Tuning a minibinder against a Rho-GAP domain-containing protein

The target was a Rho-GAP domain-containing protein from Alteromonadaceae, and the sequence used here may be just one domain of it. Its binding site was almost entirely helical, with hydrophobic side chains lying among lysines, glutamates and asparagines.

The target sequence: MQTIIQSLSENVQLIYRKSIDADQVISRLQHDGKGKFSAVFAKDAGFTTSSRLFKPYVQELANEVLSLEKLDEAAVKAQLPNLVKKMELLLKTLNQLQKTAR

The starting design, a helical minibinder of 65 residues: MSEEEEEEEEELEELEKLYKRAGKKGRELHYELMKLFADAPPEIRRRIIRFLLTLFRFLEEERKR

In silico complex, binder last:
Amino acid sequence: MQTIIQSLSENVQLIYRKSIDADQVISRLQHDGKGKFSAVFAKDAGFTTSSRLFKPYVQELANEVLSLEKLDEAAVKAQLPNLVKKMELLLKTLNQLQKTAR
Amino acid sequence: MSEEEEEEEEELEELEKLYKRAGKKGRELHYELMKLFADAPPEIRRRIIRFLLTLFRFLEEERKR
């Protein structure tokens, strides 16, 4: 259980570093008036955050990973599917943005 | 074989290839997650598999940079 939580925390740190670069790109596009950017993710993605930038979503994910340390194995197992869904969405979207911005 | 089962099989095949290139920590995460969800409903297991596949693809792209 601790191996899973520690690995997820390390991957969130990587995602966070990537979100800083992605948010710089998004901010430039929004400043130039190029595009009508709604929230990065729809409400049905499972985030409580709604933002035009990635960093607030990554902060929410980071807090959720930290909260797993307080839970027993059964509770962690119950929450992990939704948590990894959020991580998957972030990873896919960040990778797509990086390919498009290059 | 249904389309969903065929798609899952293809995802597992790709994951196996990426697994071999993953580092020790990546392989440990894969093992622990698959073990934890071994008895889970198929939809939940597929969620875990897709996450691992996406993570390993992302980490492989990071190594190329």
């Amino acid at each position: 259980m601790q191996t899973i939580i520690q690995s997820l925390s390390e991957n969130v740190q990587l995602i966070y570093r990537k979100s800083i670069d992605a948010d710089q790109v998004i901010s430039r596009l929004q400043h130039d008036g190029k595009g009508k950017f709604s929230a990065v993710f729809a409400k049905d993605a499972g985030f409580t955050t709604s933002s035009r930038l990635f960093k607030p979503y990554v902060q929410e994910l980071a807090n959720e990973v930290l909260s797993l340390e307080k839970l027993d194995e059964a509770a962690v197992k119950a929450q992990l599917p939704n948590l990894v869904k959020k991580m998957e969405l972030l990873l896919k979207t960040l990778n797509q943005l990086q390919k498009t911005a290059r | 074989m249904s389309e969903e089962e065929e798609e899952e099989e293809e995802e597992l095949e790709e994951l196996e290839k990426l697994y071999k290139r993953a580092g020790k920590k990546g392989r440990e995460l894969h093992y622990e997650l698959m073990k934890l969800f071994a008895d889970a409903p198929p939809e939940i297991r597929r969620r875990i598999i897709r996450f691992l596949l996406t993570l390993f693809r992302f980490l492989e792209e990071e190594r190329k940079r």

Every structure and binding outcome described here came from computation, with nothing measured in a laboratory. A script chose the mutations and applied each set to the best design so far.

The first mutant combined K25R and L55R. In the binder's second helix, Lys25 formed a salt bridge with target Glu10, while Leu55, in the third helix, lay against target Asn11 and Leu91. Predicted binding was weaker. Arg25 kept the salt bridge, but Arg55 met only Asn11. Trading a hydrophobic contact for a charged side chain was the likelier cause, although neither mutation was tried alone.

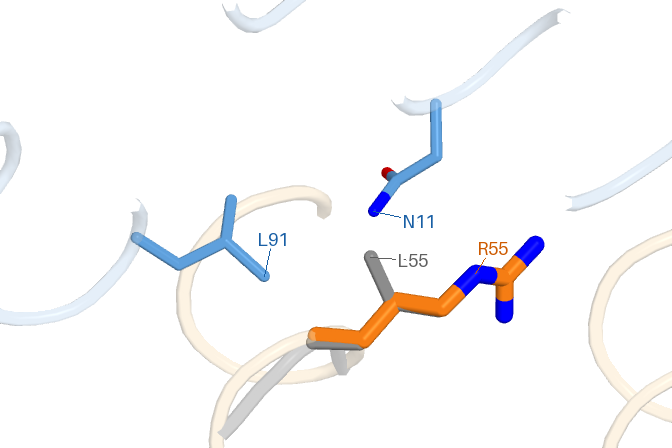
L55R beside target Asn11 and Leu91, with the old side chain in gray, the new one in orange and target residues in blue. The close-ups each come from a single predicted structure, whose polar contacts are dashed; the text counts only contacts that most of the models share.

Next came I48Y and F58Q, both in the third helix. Ile48 only grazed target Val84, whereas Phe58 spread across target Leu14, Lys18, Leu91 and Asn95. This pair made predicted binding much weaker. The mutant could not be placed reliably on the target, so there were no contacts to interpret. Tyrosine may have crowded the interface, or polar glutamine may have suited the leucines poorly.

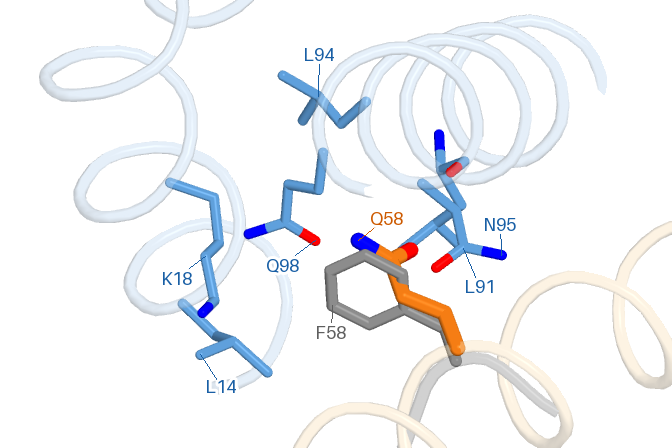
F58Q, overlaid on the earlier design's pose, with target Leu14, Lys18, Leu91, Leu94, Asn95 and Gln98.

F37M was paired with E62D. Phe37, in the second helix, rested on target Lys77, Leu80 and Pro81, and Glu62, late in the third, formed a salt bridge with target Lys18. Predicted binding was about the same, so the starting design stayed. Asp62 preserved the bridge, and Met37 held Lys77 and Pro81 but not Leu80. Salt bridges to target Glu10 and Glu88 disappeared, while a hydrogen bond to target Asn11 appeared. Flexible methionine seemed a passable substitute for the ring.

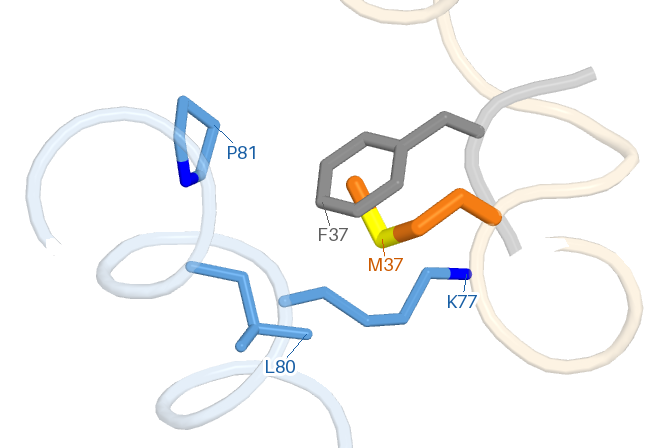
F37M with target Lys77, Leu80 and Pro81.

Another mutant carried E32I and F51W. Glu32, in the second helix, touched target Thr3 and Ile4. Phe51, in the third, sat on a hydrophobic patch formed by target Leu8, Val84 and Met87. Binding was predicted to be much weaker, and no trustworthy complex emerged. Tryptophan may have been too large for the patch, though E32I could also have been responsible.

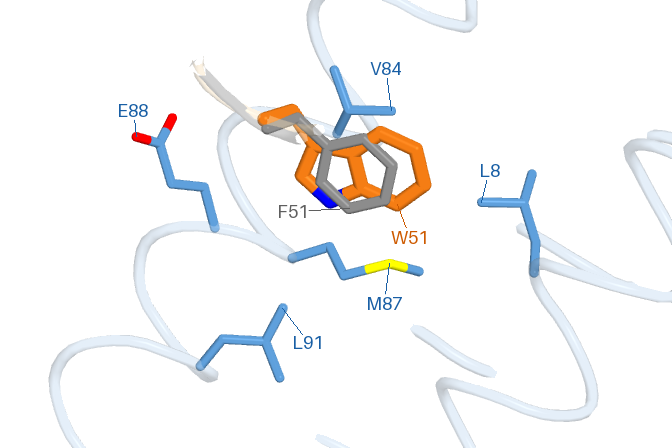
F51W with target Leu8, Val84, Met87, Glu88 and Leu91.

R47W and R50I replaced two arginines in the third helix. Arg47 lay along target Pro81, Val84 and Lys85 and formed a salt bridge with target Glu88, which Arg50 merely brushed. The result was much weaker predicted binding. Trp47 touched only Lys85, and Ile50 settled against Glu88. The broad ring probably fitted badly where a slender chain had run, and neither new residue could balance the glutamate's charge.

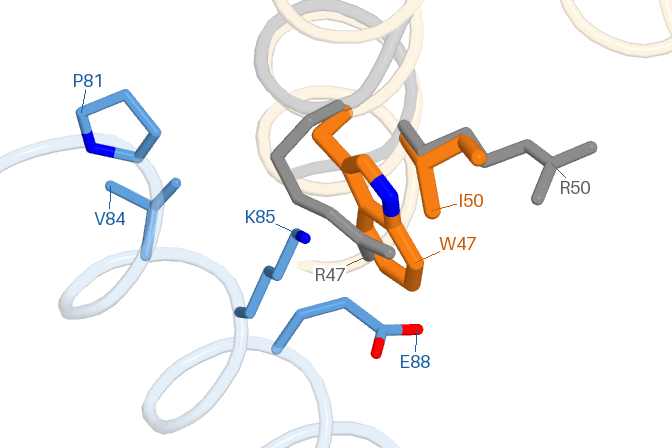
R47W and R50I with target Pro81, Val84, Lys85 and Glu88.

F37W then accompanied E62D, again changing the ring on target Lys77, Leu80 and Pro81 and the acid paired with target Lys18. Predicted binding was much weaker than for the starting design. Both new residues kept those partners, but binder Asp39 lost its salt bridge to Lys77, among other shifts. This mutant differed from the F37M mutant only at position 37, which singled out tryptophan. Its bulk may have disturbed the neighboring loop.

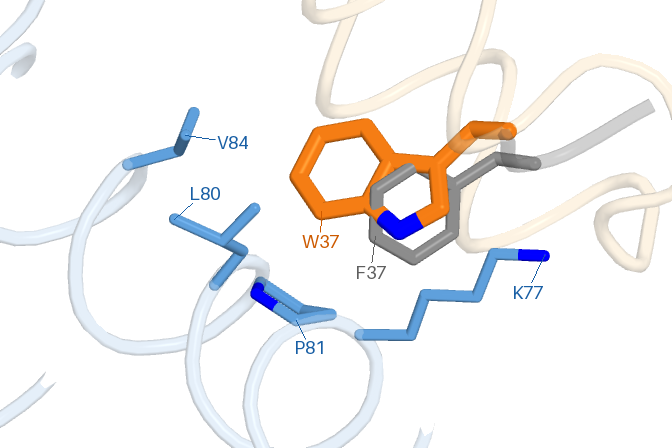
F37W with target Lys77, Leu80, Pro81 and Val84.

I49T and F58I both fell in the third helix. Ile49 had no consistent contact with the target, while Phe58 covered target Leu14, Lys18, Leu91 and Asn95. Predicted binding was stronger, and this became the best design so far. Ile58 touched only Leu91 and Asn95, and some nearby packing was lost, but hydrogen bonds formed from binder Thr54 to target Glu88 and from binder Glu61 to target Asn95. The smaller side chain may have let the helix settle differently, although I49T could have contributed.

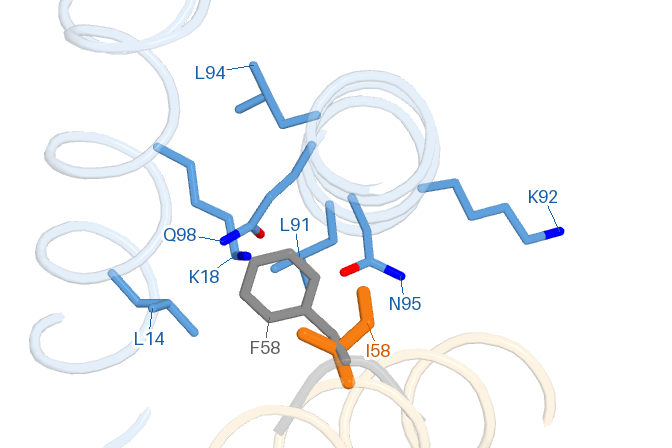
F58I with target Leu14, Lys18, Leu91, Lys92, Leu94, Asn95 and Gln98.

On that new background came L33V and I44Y. Leu33, in the second helix, contacted target Ile4, and Ile44, early in the third, contacted target Pro81. Together they gave much weaker predicted binding, with no dependable placement of the binder. Valine might have fallen short of Ile4, or tyrosine might have collided with the surface around Pro81.

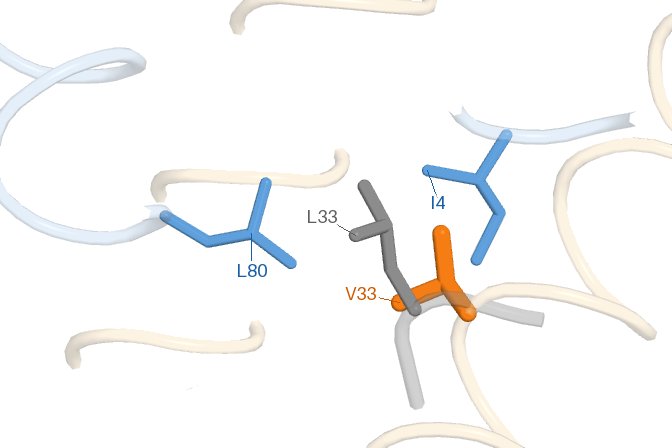
L33V with target Ile4 and Leu80.

F37W and F51Y changed two aromatic residues at once. Phe37 lay on target Lys77, Leu80 and Pro81, and Phe51 on target Leu8, Val84, Met87 and now Glu88. Predicted binding was much weaker, and the binder's position was too uncertain to interpret. Tryptophan had already been costly at position 37, so any penalty for pushing tyrosine's hydroxyl into the hydrophobic patch could not be separated out.

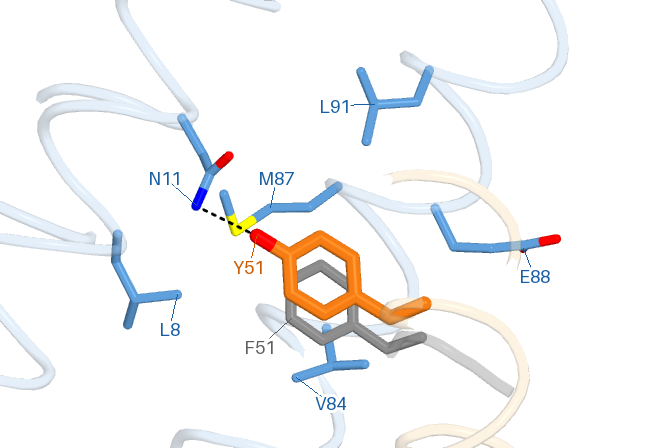
F51Y with target Leu8, Asn11, Val84, Met87, Glu88 and Leu91.

The next mutant joined E28V to R47Q. Glu28, in the second helix, skimmed target Thr3, while Arg47 touched target Pro81 and Lys85 and paired with target Glu88. Predicted binding came out weaker. Val28 remained marginal. Gln47 touched Pro81 and hydrogen bonded to its backbone, but gave up Lys85 and the salt bridge. The new hydrogen bond apparently did not repay those losses.

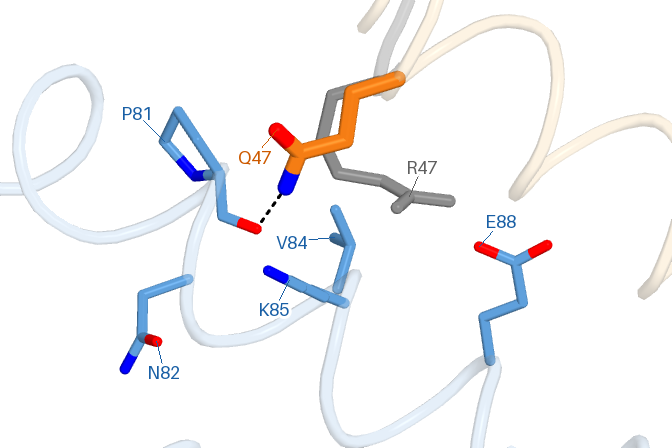
R47Q with target Pro81, Asn82, Val84, Lys85 and Glu88.

E43K came with I58F, which restored the original phenylalanine. Glu43, in the third helix, had no regular target partner, and Ile58 touched target Leu91 and Asn95. Predicted binding was essentially unchanged, and neither mutation was kept. Phe58 regained target Leu14 and Lys18, while the hydrogen bonds from binder Thr54 and Glu61 vanished. Packing and hydrogen bonding may have been a roughly even trade, a reason not to credit the earlier gain to isoleucine alone.

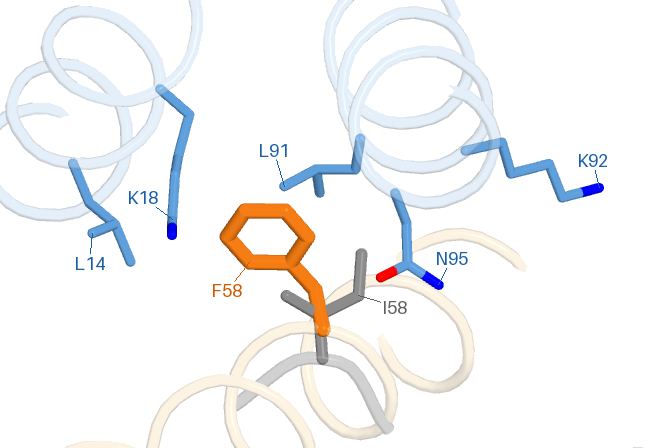
I58F with target Leu14, Lys18, Leu91, Lys92 and Asn95.

L36A and R47L followed. Leu36, in the second helix, leaned on target Met1, Glu73 and Lys77, and Arg47 still engaged target Pro81, Lys85 and Glu88. Predicted binding held about level, leaving the best design so far in place. Leu47 kept Pro81 and Lys85 without the salt bridge. Ala36 lost the leucine's packing but made a backbone hydrogen bond to Lys77, whose bridge to binder Asp39 disappeared. Arginine's charge thus looked dispensable, though a gain at one position could have masked a loss at the other.

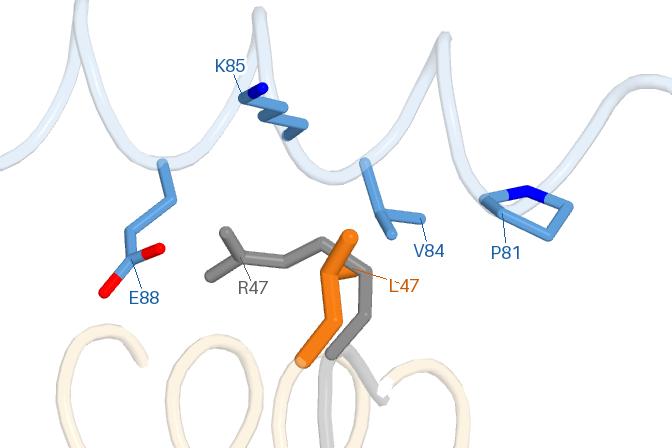
R47L with target Pro81, Val84, Lys85 and Glu88.

A40S altered the loop between the second and third helices, and L53I altered the third helix. Neither original residue made lasting contact with the target. Binding was predicted to be stronger, and both mutations were carried forward. Ser40 just reached target Lys77, Ile53 stayed out of the interface, and binder Leu36 gained a backbone hydrogen bond to Lys77. Binder Arg50 no longer sat near the like charge of target Lys92, but binder Arg65 approached target Lys18. A small loop adjustment may have helped, but the contacts offered no clear explanation.

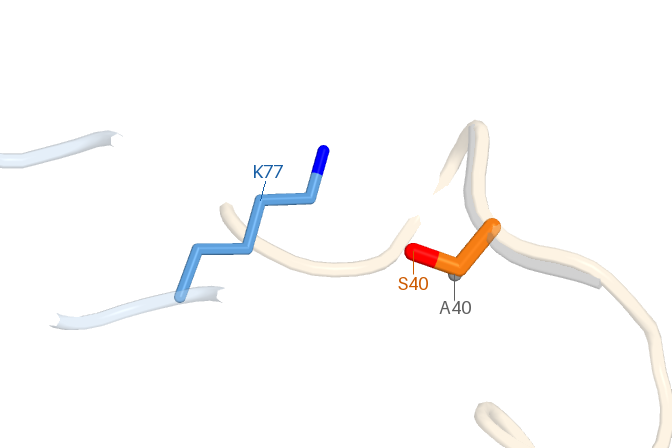
A40S with target Lys77.

E8L was then combined with R47I. Glu8, in the first helix, had no stable target contact, while Arg47 lay on target Pro81 and Lys85 and bridged to target Glu88. Stronger predicted binding made this the best design so far. Ile47 retained Pro81 and Lys85 without the bridge, and Leu8 found no target partner. A compact hydrophobic group plausibly suited the proline ring and the lysine's carbon chain, without bringing a positive charge near that lysine. This fitted the leucine, glutamine and tryptophan results, although an indirect effect of E8L remained possible.

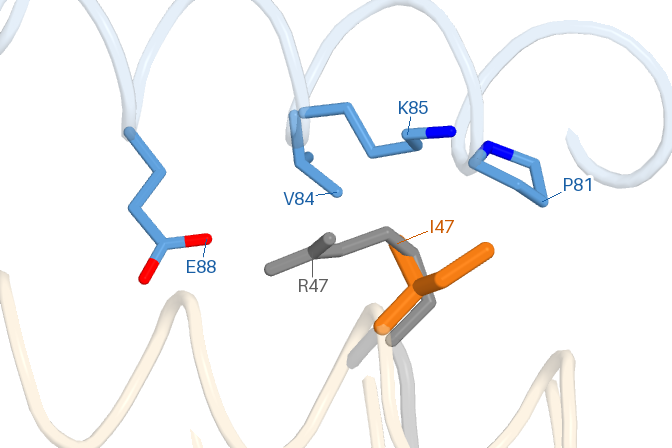
R47I with target Pro81, Val84, Lys85 and Glu88.

Another pairing was F37L with R65E. Phe37 covered target Lys77, Leu80 and Pro81, and Arg65, at the binder's tail, sat near the like charge of target Lys18. Predicted binding became much weaker. Leu37 reached only Lys77, binder Leu36 lost its backbone hydrogen bond, and Glu65 made no steady contact. Losing Leu80 and Pro81 probably outweighed any relief from charge repulsion. The longer methionine, by comparison, had still reached Pro81.

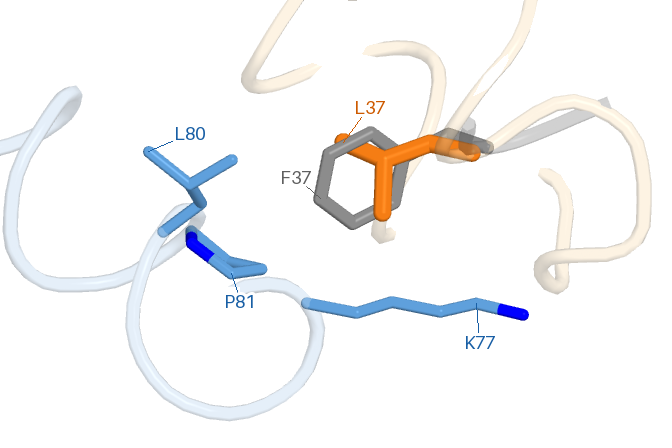
F37L with target Lys77, Leu80 and Pro81.

F51M and E62L replaced the ring on target Leu8, Val84, Met87 and Glu88, and the glutamate that touched target Leu14 and paired with target Lys18. The mutant showed much weaker predicted binding. Met51 lost Leu8 and Met87, and Leu62 kept Leu14 but could not form a salt bridge. The binder's salt bridge to target Glu10 and hydrogen bond to target Asn95 also went. Poorer filling of the hydrophobic patch, the missing polar contacts, or both could have caused the drop.

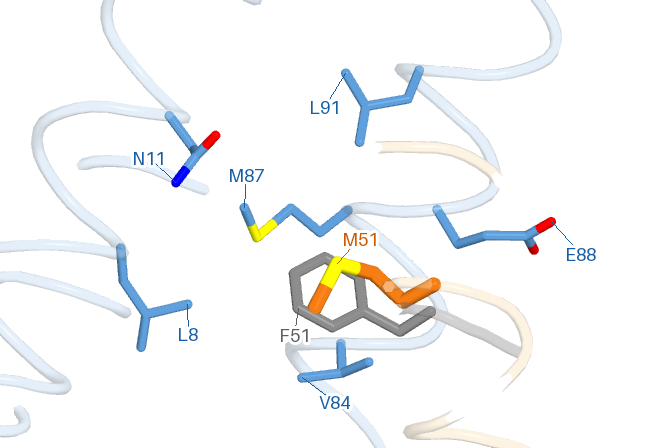
F51M with target Leu8, Asn11, Val84, Met87, Glu88 and Leu91.

The best design overall carried E8L, A40S, R47I, I49T, L53I and F58I. Its predicted binding was much stronger than that of the starting design, and its interface was modelled with confidence.

The final sequence: MSEEEEELEEELEELEKLYKRAGKKGRELHYELMKLFADSPPEIRRIITRFLITLFRILEEERKR

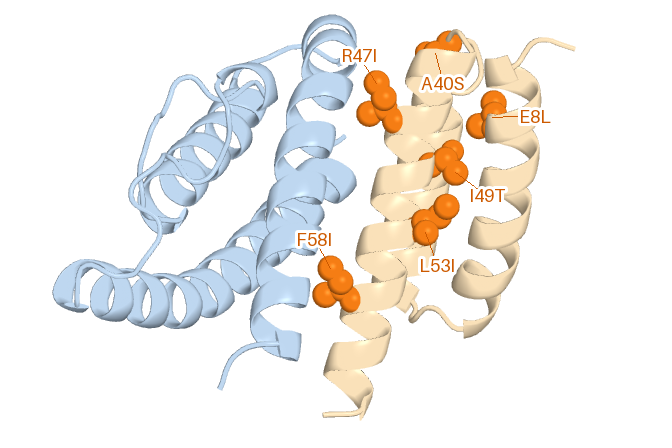
The whole final complex, with the target in pale blue, the binder in pale orange and side chains that differ from the start as orange spheres.

The predictions favored a binder anchored by Phe37, on target Lys77, Leu80 and Pro81, and by Phe51, on the patch around target Leu8, Val84 and Met87. Position 37 tolerated methionine, but mutants with tryptophan or leucine there had much weaker predicted binding, as did every mutant that replaced Phe51. Binder position 47 did best with a compact aliphatic residue against target Pro81 and Lys85, and position 58 accepted isoleucine or phenylalanine over target Leu91.

Around those anchors, the favored design kept hydrophobic Leu33, Ile44 and Leu55, and matched binder Lys25, Asp39, Glu61 and Glu62 to the opposite charges of target Glu10, Lys77, Lys99 and Lys18, respectively. Because the mutations came in pairs, most single-position preferences remained inferences. With that caution, the predictions argued against adding larger aromatic rings at the interface, shortening Leu33, or putting glutamine or arginine where a hydrophobic side chain already fitted.